# Antibody variants against a Rhodomicrobium excisionase-family DNA-binding protein

Target, possibly one domain of the protein (residues unprefixed): MAQSTSEEKSPRFKPFFTVNELAARWGMSARHVRREIESGALQAHRFGKSIRIAAESVAIYEATRRT

Starting antibody Fv (heavy chain H:, light chain L:, each numbered sequentially): VH: QVQLVQSGAEVKKPGASVKVSCKAFGYTSTNYVIHWVRQAPGQGLEWVGWILLKNGATNYAQKFQGRVTMTRDTSISTAYMELSRLRSDDTAVYYCARNDGKRRPGSALDYWGQGTMVTVSS VL: DIQMTQSPSSVSASVGDRVTIACRASYSIFLYLNWYQQRPGKAPQLLIYAADILQSGVPSRFSGSGSGTDFTLTINSLQPEDFATYYCQQSYGPSLTFGGGTKLEIK

This is the structural model for those sequences.
Amino acid sequence: MAQSTSEEKSPRFKPFFTVNELAARWGMSARHVRREIESGALQAHRFGKSIRIAAESVAIYEATRRT
Amino acid sequence: QVQLVQSGAEVKKPGASVKVSCKAFGYTSTNYVIHWVRQAPGQGLEWVGWILLKNGATNYAQKFQGRVTMTRDTSISTAYMELSRLRSDDTAVYYCARNDGKRRPGSALDYWGQGTMVTVSS
Amino acid sequence: DIQMTQSPSSVSASVGDRVTIACRASYSIFLYLNWYQQRPGKAPQLLIYAADILQSGVPSRFSGSGSGTDFTLTINSLQPEDFATYYCQQSYGPSLTFGGGTKLEIK
Repeated sequence: MAQSTSEEKSPRFKPFFTVNELAARWGMSARHVRREIESGALQAHRFGKSIRIAAESVAIYEATRRT
Repeated sequence: QVQLVQSGAEVKKPGASVKVSCKAFGYTSTNYVIHWVRQAPGQGLEWVGWILLKNGATNYAQKFQGRVTMTRDTSISTAYMELSRLRSDDTAVYYCARNDGKRRPGSALDYWGQGTMVTVSS
Repeated sequence: DIQMTQSPSSVSASVGDRVTIACRASYSIFLYLNWYQQRPGKAPQLLIYAADILQSGVPSRFSGSGSGTDFTLTINSLQPEDFATYYCQQSYGPSLTFGGGTKLEIK
């Protein structure tokens, strides 16, 4: 099986938000952001005890919202 | 109308600290973000960081981590930026600018303060 | 950080000209690109947000286009008040970055 022998050295880290950073972006509480994650409306990932929200997930969320 | 008014010009020696204020007028909520952006003479814009007025959460550009502290006093609708251990290359105009916190695409800085000149010289 | 590269760094033009300014992002930023105008001695002012939406009060001779990594600001029929420096800025992630600026000078 042919295997790619190298991933690109140092791919750019994908941008992400913490809960507090996203709360600031939206002008909302951290509690609100956590509720959106719990409901499944906002995709997030856990890294140990912290929550990371990929910037792509934020973009998808924002694109689907009516304002 | 939203208006951001900054404190006056400062002249400092290397090694000192400076604290610039940004008072907001014309809104009734603390659900917005104040950004700080600086501009050295003849140079472009450089983002320093932001503070959320409601809870004091901050995000600093990596370059300023450890030297900048942003605070606020919600009772007077004022944000502060303090920069310590000043060097001559910290000489710049320091702007505050608002992101109103609405969930529109991206963080757009729709209102800007008049700027505060900070000069660091021996 | 997401690097923003503007070109050209300066341009000379006459009143009535059409000018195009480019901005390239080092990472795909979807439509999260803003444009600012800074007149000499003044604070920057928001012109365009979300790549192509004009801020309230901005004349229709300004337009923005692009998505992903390549963005353009176009000024149709330059007016004397348009001679200024223009900055792009990404807001895809939680940290902001600005392009180096494009100075538009009268010829």

All structures and binding effects here come from computation, not measurement.

## 1. L:P94L

L:P94, in CDR-L3, rests against the target's F16, F17 and E21. If we introduce L:P94L, should we expect the binder to improve?

No, expect a decline, so the starting design remains the incumbent. The variant cannot be placed reliably on the target. Leucine is also hydrophobic, but probably lacks the compact fit and backbone restraint of proline.

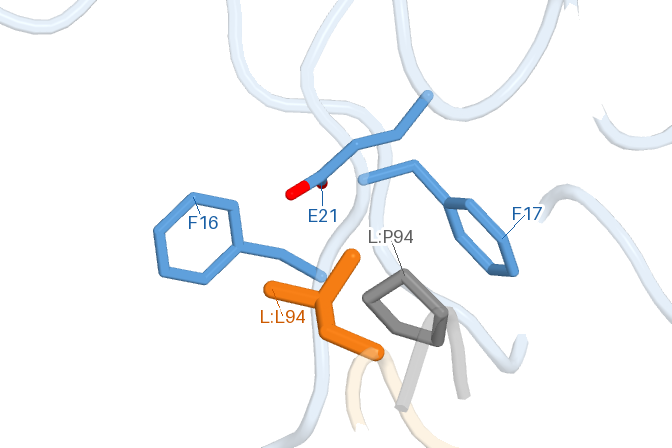
L:P94L overlaid on the earlier pose, with the old side chain gray, the new one orange and target residues F16, F17 and E21 blue. In every panel, a dashed line is a polar contact in that particular model; the text goes by what most predictions agree on, which may be fewer bonds.

## 2. L:Y27R

L:Y27, in CDR-L1, lies against K14 and P15. True or false: the L:Y27R variant is predicted to bind less tightly than the incumbent.

True, and the mutation is dropped. No dependable pose emerges. Arginine may suffer from replacing a flat ring with a positive charge near K14.

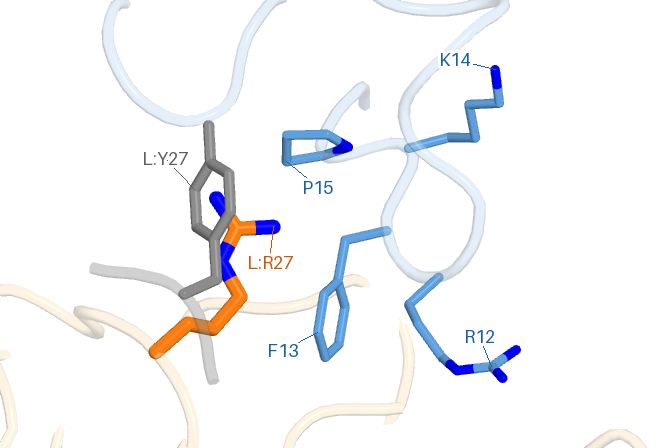
L:Y27R with target residues R12, F13, K14 and P15.

## 3. L:Y92F

L:Y92, in CDR-L3, touches P15 and A55 and hydrogen-bonds to the E56 backbone. Suppose someone swaps in L:Y92F. Is that an upgrade for binding?

No, a predicted downgrade, and the incumbent stays. The binding geometry becomes uncertain. Phenylalanine lacks only the hydroxyl, which suggests that the bond to E56 matters.

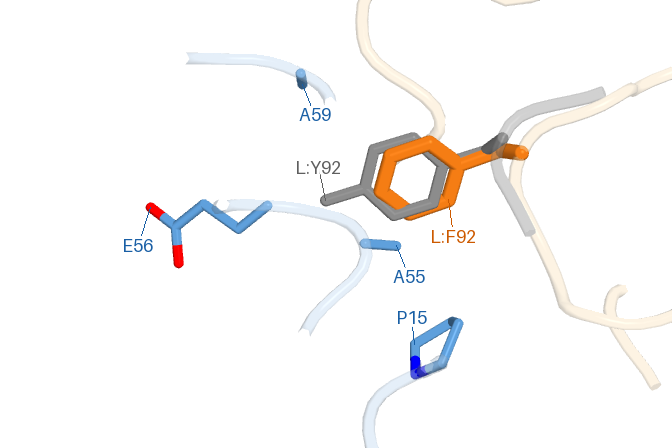
L:Y92F overlaid on the earlier pose, with target residues P15, A55, E56 and A59.

## 4. H:R104W

H:R104, in CDR-H3, has no consistent contact with the target. Is H:R104W worth it?

Probably, yes. A gain in binding is predicted, and this design becomes the incumbent. H:W104 leans on R66, although H:R103 loses its contacts with W26, M28 and Y61. Tryptophan plausibly offers R66 a broad aromatic face while removing a like charge.

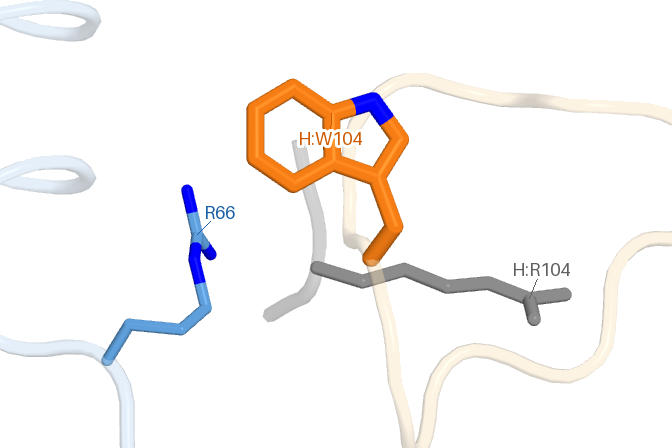
H:R104W with target residue R66.

## 5. H:N31D + H:L52Y + L:L31I

H:N31 (CDR-H1) touches G27 and hydrogen-bonds to its backbone, H:L52 (CDR-H2) meets A24, and L:L31 (CDR-L1) has no lasting target partner. Does H:N31D + H:L52Y + L:L31I improve or worsen binding?

It greatly improves predicted binding, and all three mutations carry forward. H:Y52 covers A23, A24 and G27 and hydrogen-bonds to the G27 and M28 backbones. H:D31 still touches G27 but loses the hydrogen bond, L:I31 grazes R66, and H:N59 picks up a hydrogen bond to E21. A ring probably suits this patch of small residues, though no mutation can claim the gain alone.

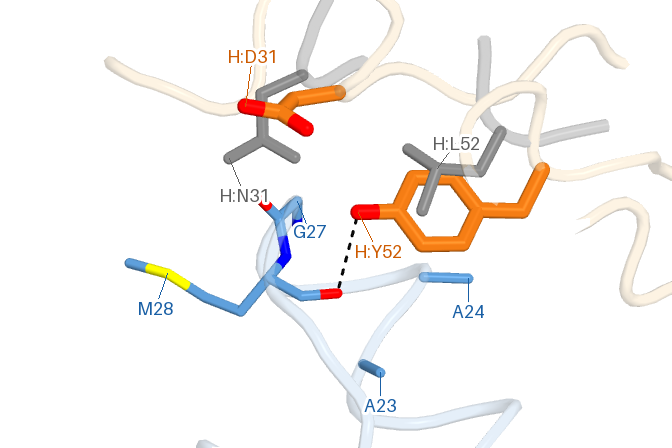
H:L52Y and H:N31D with target residues A23, A24, G27 and M28.

## 6. L:Y32N

L:Y32, in CDR-L1, sits against A59 and hydrogen-bonds to E62. If we introduce L:Y32N, should we expect an improvement?

No, expect a decline; the incumbent stands. The antibody adopts a different pose, in which L:N32 only brushes A54. Asparagine is probably too short to span A59 and E62.

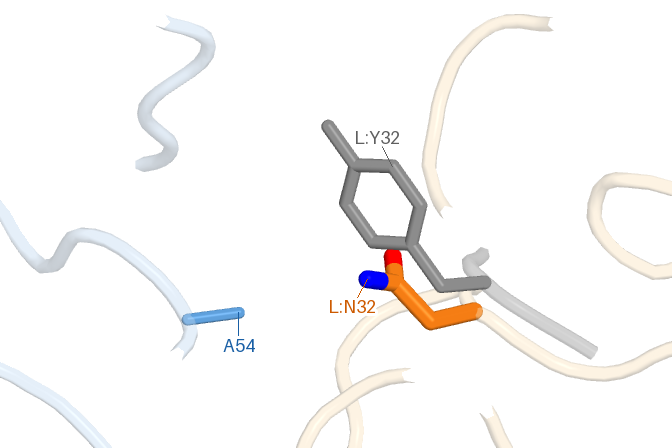
L:Y32N near target residue A54, with the old binder overlaid on the new pose.

## 7. H:V33Y + H:P105E + L:G93V

H:V33 (CDR-H1) contacts A24, H:P105 (CDR-H3) contacts E62, and L:G93 (CDR-L3) skims P15, F17 and R25. True or false: H:V33Y + H:P105E + L:G93V is predicted to bind less tightly than the incumbent.

True, by a wide margin, so none is kept. The design yields no trustworthy complex. Crowding at the two small residues and repulsion between H:E105 and E62 are both possible.

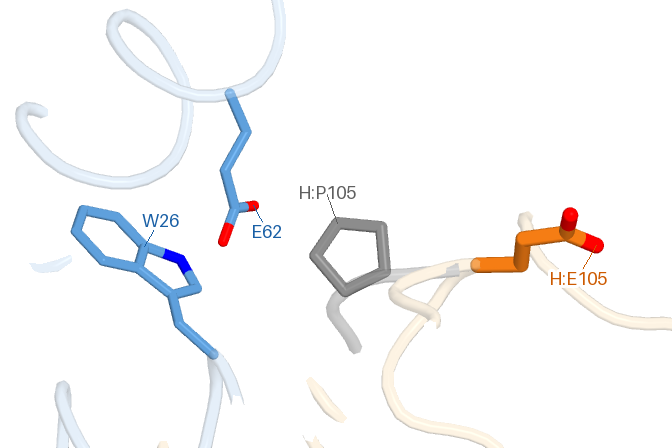
H:P105E overlaid on the earlier pose, with target residues W26 and E62.

## 8. H:D31N + L:P94T

H:D31 touches G27, while L:P94 meets F16, F17 and E21. Suppose someone swaps in H:D31N + L:P94T. Is that an upgrade?

No, a large predicted downgrade, and the incumbent holds. L:T94 keeps F17 and E21 but loses F16, H:N31 hardly reaches G27, and the bond from H:N59 to E21 disappears. Given design 1, losing proline is the likelier cause, although the pair is not separated.

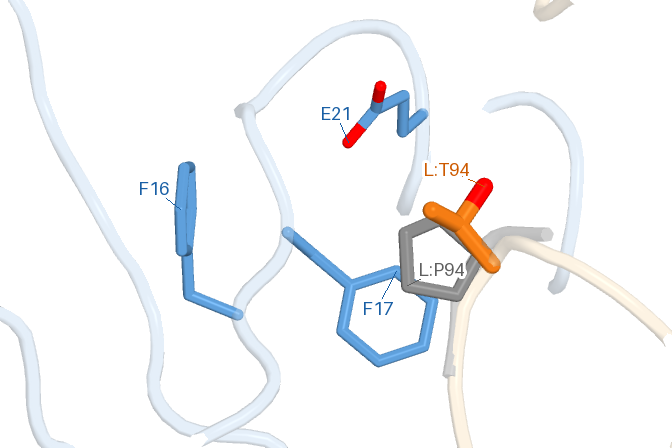
L:P94T with target residues F16, F17 and E21.

## 9. H:Y52L + L:G93V

H:Y52 covers A23, A24 and G27 and bonds to the G27 and M28 backbones; L:G93 lightly contacts P15, F17 and R25. Does H:Y52L + L:G93V improve or worsen binding?

It sharply worsens predicted binding, and both mutations are discarded. Placement on the target is uncertain. Leucine cannot supply tyrosine's side-chain hydrogen bonds, and valine, also present in design 7, may strain CDR-L3.

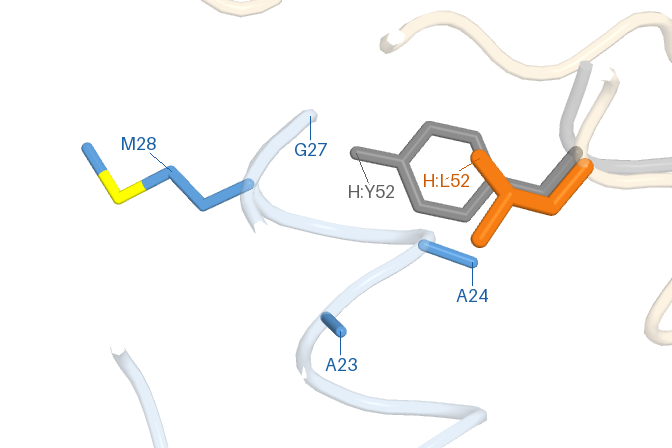
H:Y52L with target residues A23, A24, G27 and M28.

## 10. H:V33F + H:P105W + L:Y32E

H:V33 meets A24, H:P105 meets E62, and L:Y32 touches A59 while bonding to E62. Can you tell whether H:V33F + H:P105W + L:Y32E improves or worsens binding?

It worsens predicted binding greatly, leaving the incumbent in place. With no reliable complex, the causes are conjecture: the new rings may be too bulky, and L:E32 may repel E62.

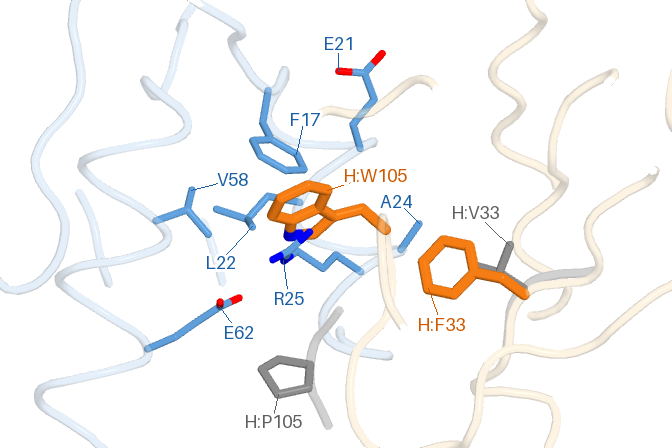
H:P105W and H:V33F overlaid on the earlier pose, with target residues including E21, A24, R25 and E62.

## 11. H:S107V

H:S107, in CDR-H3, makes no persistent target contact. If we introduce H:S107V, should we expect the binder to improve?

Yes, improvement is expected, making this the incumbent. Valine makes no persistent contact either, so the contacts do not explain the gain.

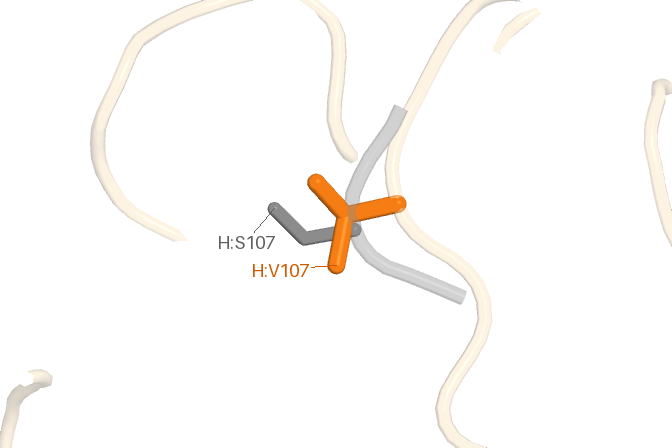
H:S107V, with no target residue near enough to draw.

## 12. H:D31N + H:P105L

In the incumbent, H:D31 just grazes G27 and H:P105 rests on R66. True or false: H:D31N + H:P105L is predicted to bind less tightly.

False; tighter binding is predicted, and both mutations carry forward. H:N31 settles against G27 and H:L105 retains R66. Nearby, H:R103 bonds to the W26 backbone, and both it and H:W104 gain contact with M28. Replacing proline may let CDR-H3 seat better, but neither mutation is tested alone.

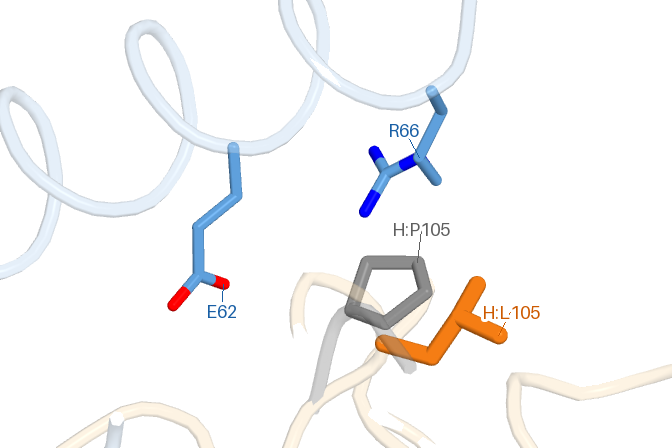
H:P105L with target residues E62 and R66.

## 13. H:W104R + L:Y27Q + L:Y32F

H:W104 now contacts W26, M28, Y61, E62 and R65, and its backbone bonds to R66. L:Y27 touches P15; L:Y32 touches A59 and E62, bonding to the latter. Would swapping in H:W104R + L:Y27Q + L:Y32F be an upgrade?

No, a steep downgrade is predicted, and the incumbent stays. H:R104 only brushes E62, L:Q27 skims F13 and P15, and L:F32 keeps just A59. The bond from H:R103 to W26 and the contact of L:I31 with R66 also vanish. Losing tryptophan probably contributes, consistent with design 4, but all three may matter.

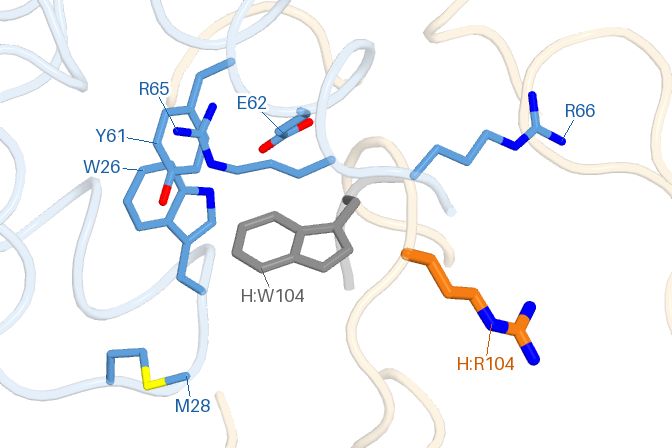
H:W104R with target residues W26, M28, Y61, E62, R65 and R66.

## 14. H:G106N + L:I31L

H:G106, in CDR-H3, makes glancing contact with R25 and E62, and L:I31 lies against R66. Is H:G106N + L:I31L worth it?

Probably not; binding is predicted to fall steeply, so neither is kept. No convincing pose results. The loop may need glycine's small size or flexibility, or leucine may fit R66 less well.

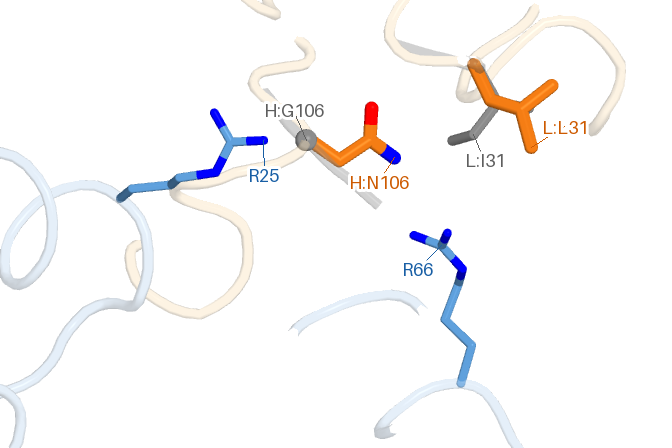
L:I31L and H:G106N overlaid on the earlier pose, with target residues R25 and R66.

## 15. H:Y52F

H:Y52 lies across A23, A24 and G27 and bonds to the M28 backbone. Does H:Y52F improve or worsen binding?

Neither; the prediction looks neutral, and the incumbent keeps tyrosine. Phenylalanine covers the same residues without the hydrogen bond, suggesting that the ring matters more than the hydroxyl here, in contrast to design 3.

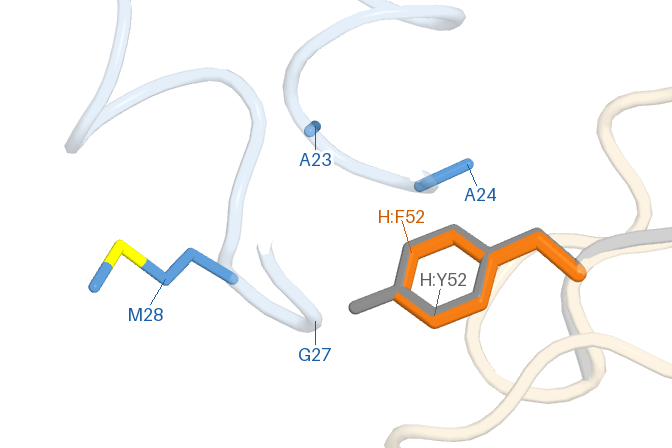
H:Y52F with target residues A23, A24, G27 and M28.

## What the predictions favor

The best is design 12, predicted to bind far better than the start. It carries H:L52Y + H:R104W + H:P105L + H:S107V + L:L31I, with H:N31 back as it began.

Its sequence: VH: QVQLVQSGAEVKKPGASVKVSCKAFGYTSTNYVIHWVRQAPGQGLEWVGWIYLKNGATNYAQKFQGRVTMTRDTSISTAYMELSRLRSDDTAVYYCARNDGKRWLGVALDYWGQGTMVTVSS VL: DIQMTQSPSSVSASVGDRVTIACRASYSIFIYLNWYQQRPGKAPQLLIYAADILQSGVPSRFSGSGSGTDFTLTINSLQPEDFATYYCQQSYGPSLTFGGGTKLEIK

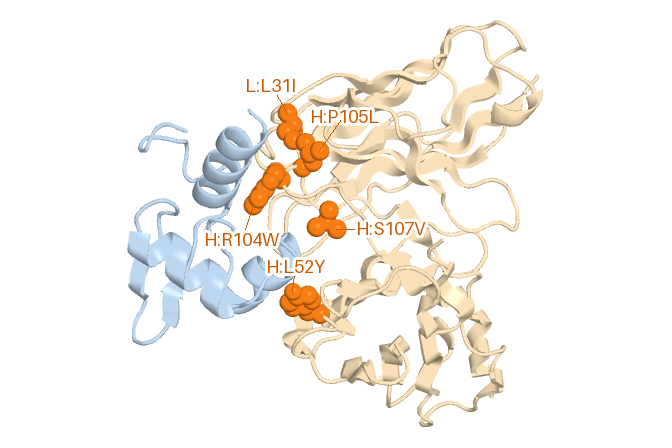
The final complex, with the target pale blue, the binder pale orange and side chains that differ from the start as orange spheres.

On the heavy chain, the predictions favor tryptophan at H:104, against W26, M28 and the helix bearing Y61 and R65, and an aromatic ring at H:52, over A23, A24 and G27. H:W50 and H:N59 engage E21. H:L105 and L:I31 offer R66 aliphatic surfaces, though neither is tested alone, and valine is favored at H:107 without a contact to explain it.

On the light chain, they favor proline at L:94 beside F16 and F17, tyrosine at L:27 against P15, and tyrosines at L:32 and L:92 that hydrogen-bond to E62 and the E56 backbone.

They disfavor arginine at H:104 or L:27, shortening L:Y32 and removing the L:Y92 hydroxyl. Enlarging H:V33, H:G106 or L:G93, or placing glutamate near E62, also looks risky, although that evidence comes only from combined mutations.